Minibinder design against the protein-ADP-ribose hydrolase of Phytophthora

Target sequence: LPHSSKDARGFEQIALWKGDITTLKTTAIVNAANSALLGCFQPTHKCIDNVIHCMAGPRLRAACHDIMSRQAHEESTGNAQITPGFALPAQYVLHTVGPQLRRGSKPSGAERDQLQSCYTKSLDLLLETVSSSKQEENVSVAFPCISTGLFAFPSDEAVPIAVDSVLEWLATHEDETRGWKVVFNTFLKKDYDLYKTYIE

Starting binder sequence: SEEEEEAAEYLFRPKINEMREAKRLAKEGEFTREQVEHYLEYARGFFSELRKYVKNEELLEEYEELLKEIEELL

The predicted pose of the binder on its target:
Amino acid sequence: LPHSSKDARGFEQIALWKGDITTLKTTAIVNAANSALLGCFQPTHKCIDNVIHCMAGPRLRAACHDIMSRQAHEESTGNAQITPGFALPAQYVLHTVGPQLRRGSKPSGAERDQLQSCYTKSLDLLLETVSSSKQEENVSVAFPCISTGLFAFPSDEAVPIAVDSVLEWLATHEDETRGWKVVFNTFLKKDYDLYKTYIE
Amino acid sequence: SEEEEEAAEYLFRPKINEMREAKRLAKEGEFTREQVEHYLEYARGFFSELRKYVKNEELLEEYEELLKEIEELL
């Protein structure tokens, strides 16, 4: 849970930002992907998956295809994969598959765990990547609102999971992640306000 | 709806730019035949959805012509 002192672990490491995630020059940005890592086929939604693929360029699609071909099965909900960022300012893209709910339904315990896993598995993978490549200085990562768009996870329930999962993860990885920055990126003002209210 | 058309038109130019880069990579030999075929499978599927919402025939023709140009590189 949040710690209110000046020495509170994790709170100084999170930030909230409203804007286009594809413009961020972070170590990584997170993509809300589908289980096939194919990019979004829905031209009628400004889904982040579409924007990330378009801005990264077609090499991102090729990299995702290579991963899925080697894996030979769809990506499980709550898991993550990593690719280079290609034409993005960010060095990497972390592709995570969030739970997909029927619109208007309440998230189950399993769906809450899957959403939490999106954050923790992405952070695990980033840590592994920067450690093995010795890029451990000034690590930063930006998370979009996972599952709250087309996947219908209620934003007011997703925000606490996102924030608490990241803070708990940072607290248990304090030595390895000192100086990391985790950005919660929002596109809609209502989502920004939900994060702001919960964090403050 | 009008919002669906707006979103489709918003994504159109970025998709065309992505396709042009895919064509360049194929032409310069930086994409393998398999990578080009995979990209085309996605691009055809996206076009199939896109044409349901975009009313501007010139934009649809631009997309389809680019698809054919990439197919010709195979």
């Amino acid at each position: 849970l949040p710690h209110s002192s000046k020495d509170a672990r994790g709170f100084e490491q999170i930030a909230l930002w409203k804007g286009d995630i594809t413009t961020l020059k972070t170590t990584a940005i997170v993509n809300a992907a589908n289980s096939a890592l194919l990019g979004c086929f829905q031209p009628t939604h400004k889904c982040i998956d579409n924007v990330i693929h378009c801005m990264a360029g077609p090499r991102l699609r090729a990299a995702c295809h290579d991963i899925m071909s080697r894996q030979a099965h769809e990506e499980s909900t709550g898991n993550a994969q990593i690719t280079p960022g290609f034409a993005l300012p960010a060095q990497y893209v972390l592709h995570t598959v969030g739970p997909q709910l029927r619109r208007g339904s309440k998230p189950s315990g399993a769906e809450r765990d899957q959403l939490q896993s999106c954050y923790t598995k992405s952070l695990d993978l980033l840590l592994e990547t920067v450690s093995s490549s010795k890029q451990e200085e000034n690590v930063s990562v930006a998370f979009p609102c996972i599952s709250t768009g087309l996947f219908a996870f209620p934003s007011d329930e997703a925000v606490p999971i996102a924030v608490d999962s990241v803070l708990e993860w940072l607290a248990t990885h304090e030595d390895e992640t000192r100086g990391w920055k985790v950005v919660f990126n929002t596109f809609l003002k209502k989502d920004y306000d939900l994060y702001k209210t919960y964090i403050e | 709806s009008e919002e669906e058309e707006e979103a489709a038109e918003y994504l159109f130019r970025p998709k065309i730019n992505e396709m042009r880069e895919a064509k360049r990579l194929a032409k310069e030999g930086e994409f393998t035949r398999e990578q080009v075929e995979h990209y085309l499978e996605y691009a055809r599927g996206f076009f199939s959805e896109l044409r349901k919402y975009v009313k501007n025939e010139e934009l649809l023709e631009e997309y389809e012509e680019l698809l054919k140009e990439i197919e010709e590189l195979l």

All structures and binding effects described here are computed, and none has been measured.

What does the replacement Ala7Ile do in the binder's first helix? It is expected to leave affinity about the same. Alanine rests against target Thr44, and isoleucine also reaches His45 and Lys46 in that loop. Meanwhile, binder Leu11 loses touch with target Asn50, possibly offsetting the gain. The starting design remains the running best.

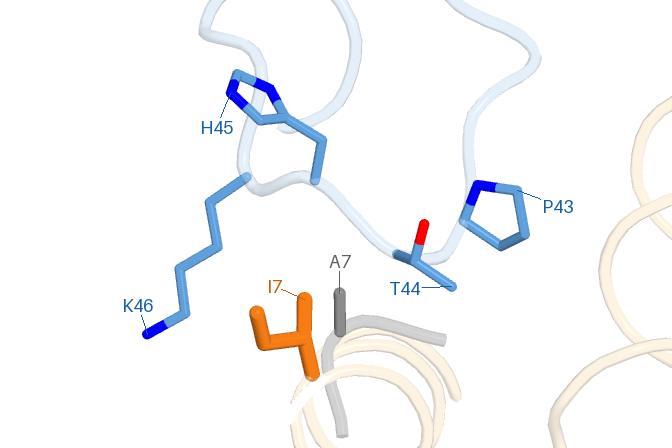
Ala7Ile beside target Thr44, His45 and Lys46, with the old side chain gray, the new one orange and target residues blue. Throughout, dashed lines are the polar contacts of just the one model drawn; only those that persist from model to model count as bonds in the text.

How does Glu21Asp, further along the same helix, fare? This replacement is expected to reduce affinity and is dropped. Aspartate keeps the negative charge on a side chain one carbon shorter. Both residues lie against target Pro58, so the contacts do not explain the loss.

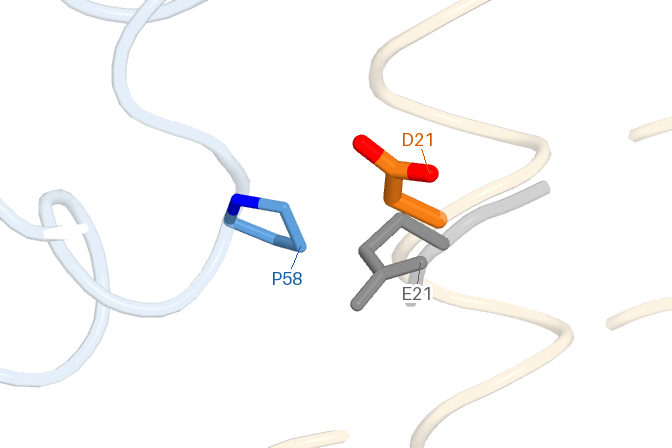
Glu21Asp next to target Pro58.

What follows from Lys15Val in the first helix? Predicted affinity hardly moves, so lysine stays. Valine keeps the contact with target Cys54 and gives up a hydrogen bond to target Asn50, but it also removes a positive charge near target Arg61. These effects may cancel.

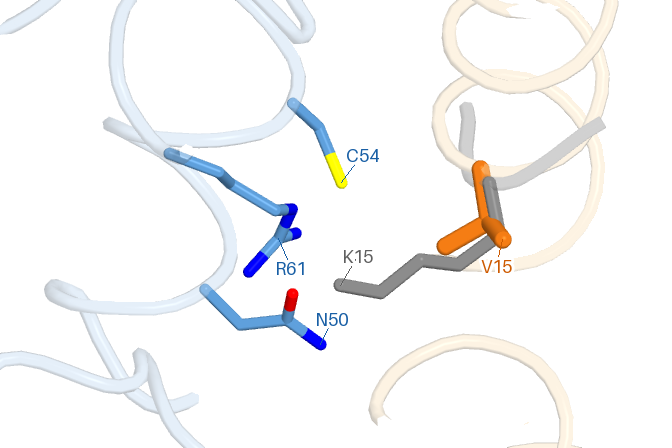
Lys15Val with target Asn50, Cys54 and Arg61.

Does Leu25Tyr, also in the first helix, make a difference? No appreciable change in affinity is expected, and leucine is retained. Leucine leans on target Arg59, while tyrosine also hydrogen bonds to it and reaches target Pro58. Why these additions bring no benefit is unclear.

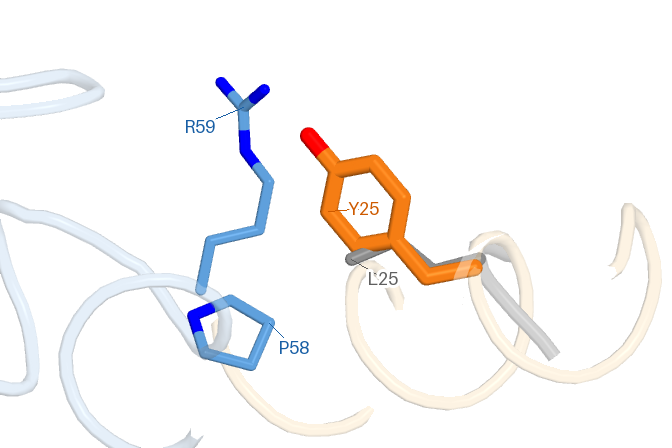
Leu25Tyr near target Pro58 and Arg59.

What happens with Ala22Phe in the first helix? It is expected to reduce affinity, so alanine stays. Either side chain touches target Pro58, but with phenylalanine, binder Tyr39 loses that proline and binder Gln35 loses target Ala62. Although new contacts form elsewhere, the bulky ring may disturb a close fit.

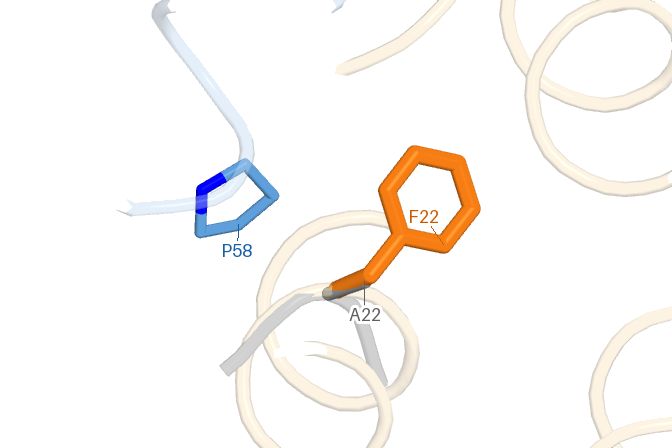
Ala22Phe beside target Pro58.

How does a round combining Lys15Gln and Glu18Tyr turn out? The pair is expected to reduce affinity sharply and is discarded. In the running best, binder Lys15 hydrogen bonds to target Asn50, and Glu18, one helical turn along, forms a salt bridge with target Arg61. The variant cannot be placed reliably on the target, and this round cannot separate the two replacements.

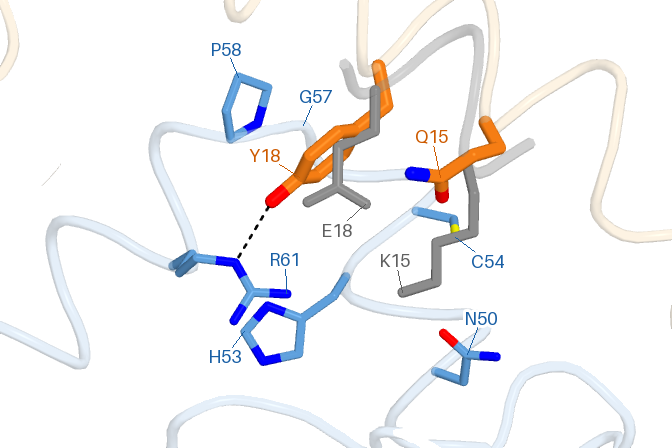
Lys15Gln and Glu18Tyr with target Asn50, Cys54, Pro58 and Arg61.

What does Glu18Trp do alone? A large fall in affinity is predicted, so glutamate stays. Glutamate fits against target Pro58 and pairs with the positive charge of target Arg61, whereas tryptophan is bulky and neutral. The variant's binding arrangement is uncertain, but losing the salt bridge is a plausible cause.

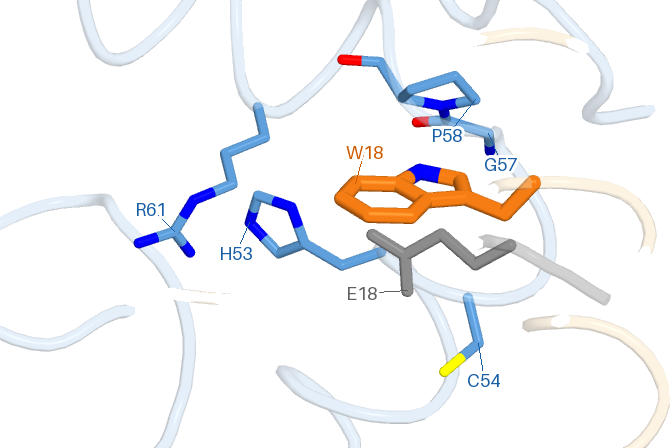
Glu18Trp near target Cys54, Pro58 and Arg61.

What comes of Leu11Met in the first helix? It is expected to enhance affinity, and this design becomes the running best. Leucine touches target Pro43 and Asn50, while methionine keeps Asn50 and trades Pro43 for Val51. Its flexible, unbranched chain may settle more comfortably against that hydrophobic valine.

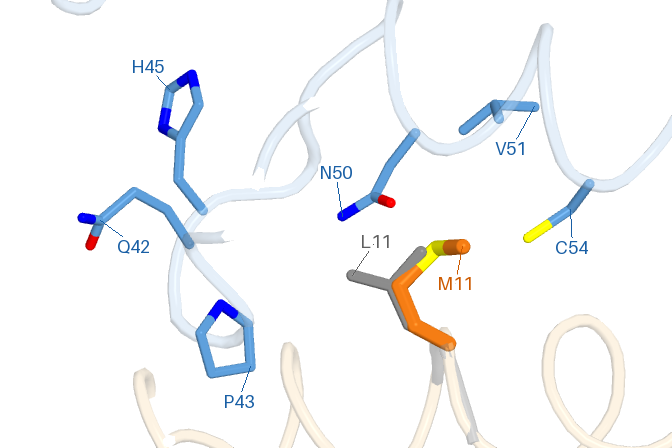
Leu11Met among target Pro43, Asn50 and Val51.

With Met11 in place, what is the effect of Glu18Val plus Phe31Met, in the loop between the binder's helices? Together they are expected to reduce affinity greatly, and neither is kept. Valine still touches target Cys54 and Pro58 but cannot form the salt bridge to Arg61. Methionine keeps phenylalanine's contacts with target Pro58 and Arg59 but misses Ala62. Binder Ala8 also loses a backbone hydrogen bond to target Pro43, so several losses may contribute.

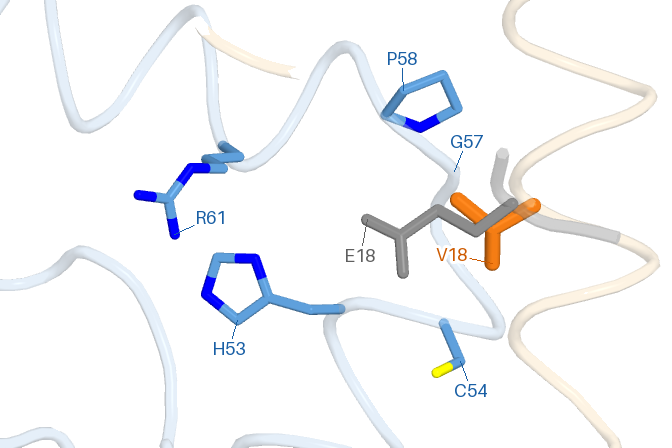
Glu18Val with target Cys54, Pro58 and Arg61.

How does the binder respond to Glu4Thr with Glu18Lys? Predicted affinity drops steeply, and the running best stands. Binder Glu4 originally touches target Thr44, but the variant has no dependable placement from which to read new contacts. Lysine would put a positive charge by target Arg61, which suggests repulsion, although the part played by Glu4Thr is unknown.

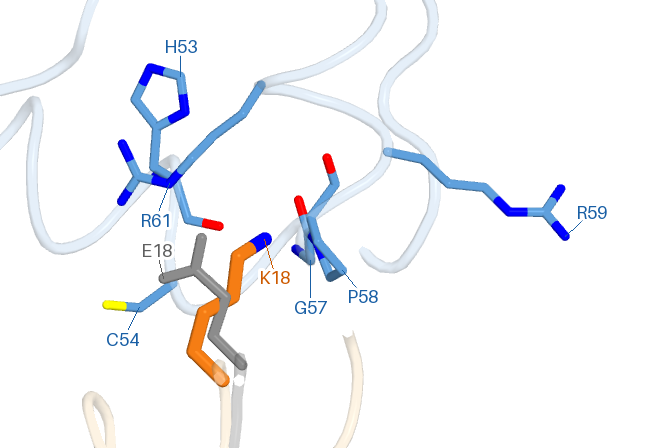
Glu18Lys, overlaid on the earlier design's pose, near target Pro58, Arg59 and Arg61.

What does Ala7Met bring? Affinity is expected to hold steady, and alanine is retained. In the running best it touches target Thr44 and Lys46, and methionine adds His45. As with isoleucine, covering more of this target loop seems to matter little.

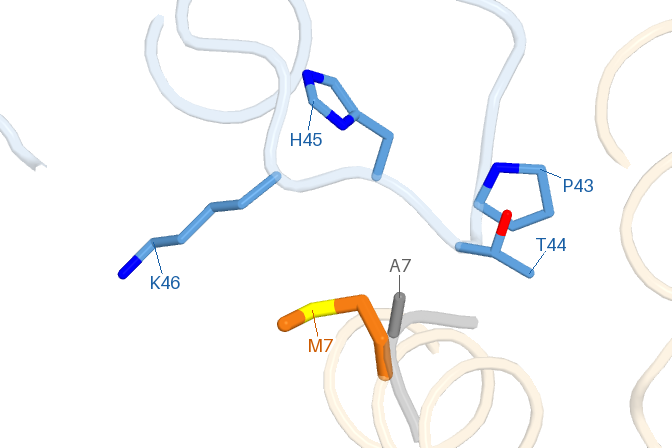
Ala7Met beside target Thr44, His45 and Lys46.

How does Gln35Phe, in the binder's second helix, fare? This replacement is expected to enhance affinity and joins Met11 in the running best. Glutamine touches only target Ala62, while phenylalanine spans Arg61, Ala62 and His65. A flat ring probably suits the small alanine and the planar arginine and histidine groups around it.

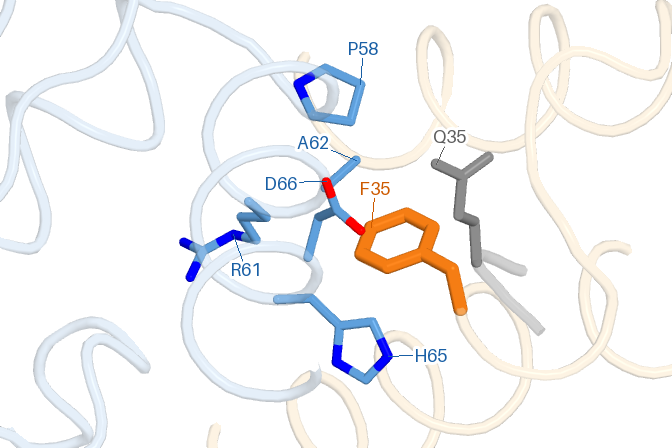
Gln35Phe facing target Arg61, Ala62 and His65.

What results from Phe35Ser together with Tyr42Asn in the second helix? The combination is expected to reduce affinity and is set aside. Serine only grazes target Ala62, giving up the ring's wider coverage. Asparagine still touches target Phe41 and Arg61, but exchanges tyrosine's hydrogen bonds to target Asn50 and Arg61 for one to the backbone of target Leu38. Either replacement could be responsible.

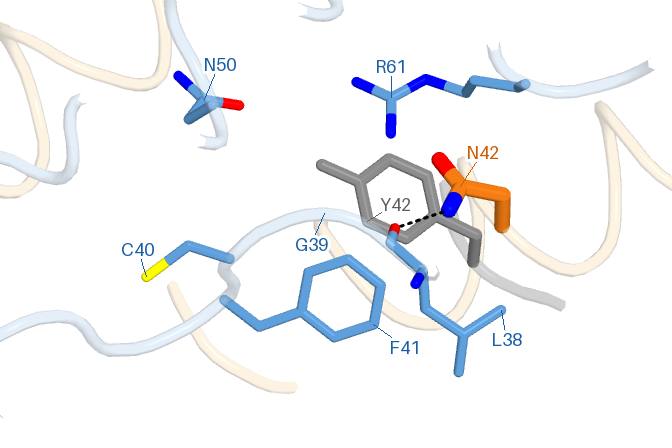
Tyr42Asn with target Leu38, Phe41, Asn50 and Arg61.

Does Glu49Trp, further along the second helix, matter? Computed affinity is essentially unchanged, so glutamate stays. Both side chains meet only target Pro43. The large ring finds no new partner, and binder Ala8 and Leu50 lose their contacts with that proline.

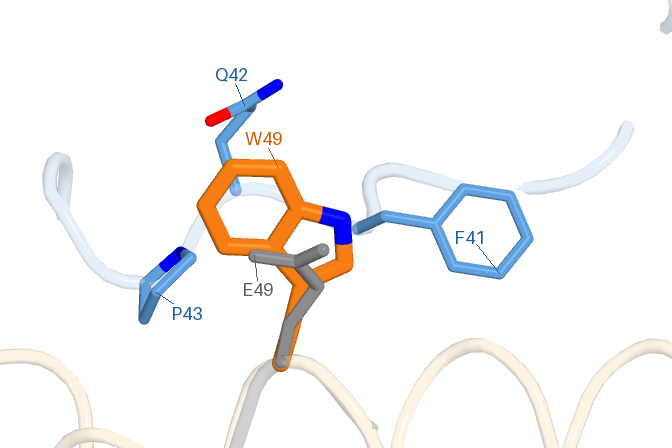
Glu49Trp near target Phe41, Gln42 and Pro43.

What happens in a round pairing Phe35Arg with His38Thr? The two are expected to reduce affinity substantially, and both are dropped. Arginine keeps target Ala62 and gains a salt bridge to target Asp66, but loses the ring's contacts with Arg61 and His65. Threonine, like histidine, touches target His65. The new charge pair apparently cannot compensate for the other changes.

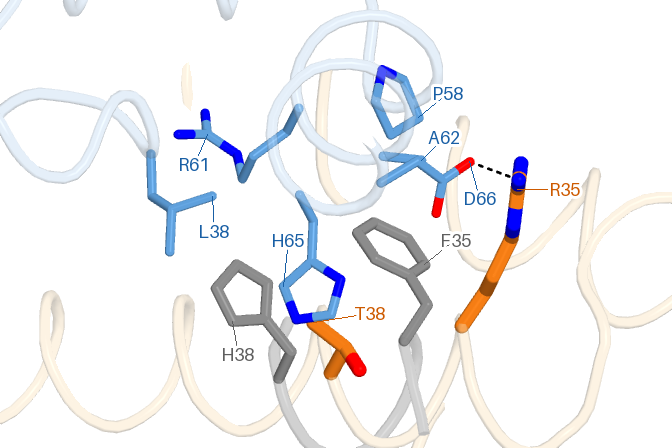
Phe35Arg and His38Thr with target Arg61, Ala62, His65 and Asp66.

What about Phe35Leu alone? A large loss of affinity is expected, so phenylalanine stays. Leucine still meets target Ala62 and His65 but misses Arg61, as glutamine, serine and arginine do here. That pattern suggests the ring's contact with Arg61 matters, though it does not explain why this loss exceeds that of the serine-containing pair.

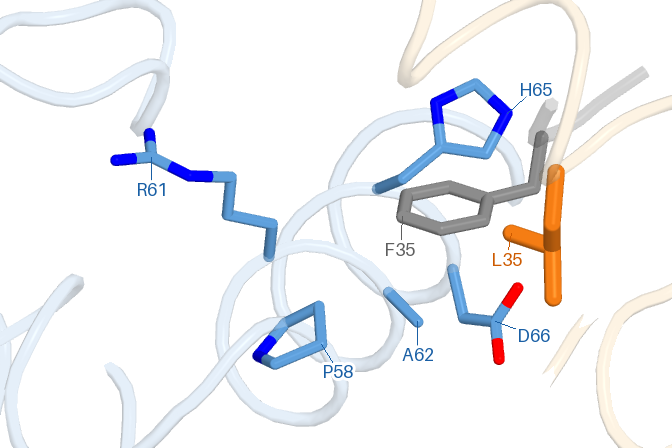
Phe35Leu facing target Arg61, Ala62 and His65.

How do His38Phe and Leu50Ser, both in the second helix, fare together? They are expected to enhance affinity, and both enter the running best. Histidine touches only target His65, while phenylalanine also reaches target Leu38 and Arg61. Serine keeps just a trace of leucine's contact with target Pro43. The more hydrophobic ring is a plausible source of the gain, but neither replacement is tested alone.

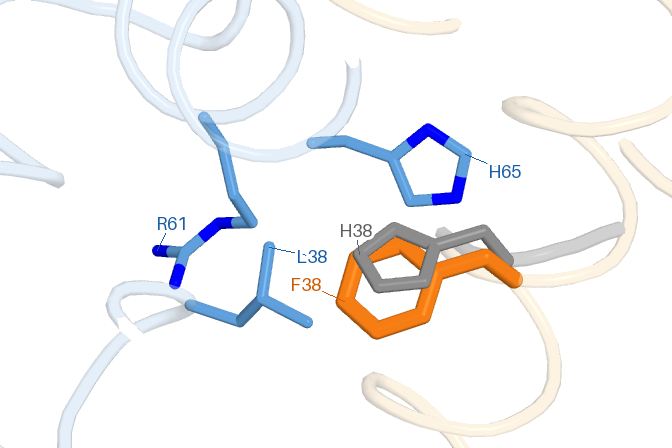
His38Phe among target Leu38, Arg61 and His65.

The best design overall carries Leu11Met, Gln35Phe, His38Phe and Leu50Ser, which together are expected to enhance affinity greatly over the start.

Final binder sequence: SEEEEEAAEYMFRPKINEMREAKRLAKEGEFTREFVEFYLEYARGFFSESRKYVKNEELLEEYEELLKEIEELL

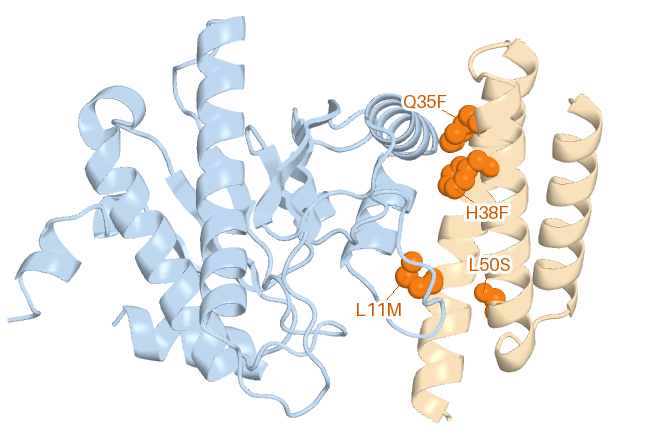
The final complex, with the target pale blue, the binder pale orange and side chains that differ from the start as orange spheres.

The predictions favor a binder that surrounds target Arg61. Binder Glu18 supplies the opposite charge, Tyr42 hydrogen bonds to it and to target Asn50, and phenylalanines at binder positions 35 and 38 cover it along with target Leu38, Ala62 and His65. The evidence is strongest for Glu18 and Phe35, since positions 38 and 42 change only in pairs. Flexible methionine is favored at binder position 11, against target Asn50 and Val51. Beside target Pro58, the predictions favor keeping binder Glu21 and the small Ala22.

They argue against neutral or positive residues at binder position 18, non-aromatic ones at 35, aspartate at 21 and a bulky ring at 22. Larger side chains at 7, 25 and 49 bring no predicted gain, even where they add contacts.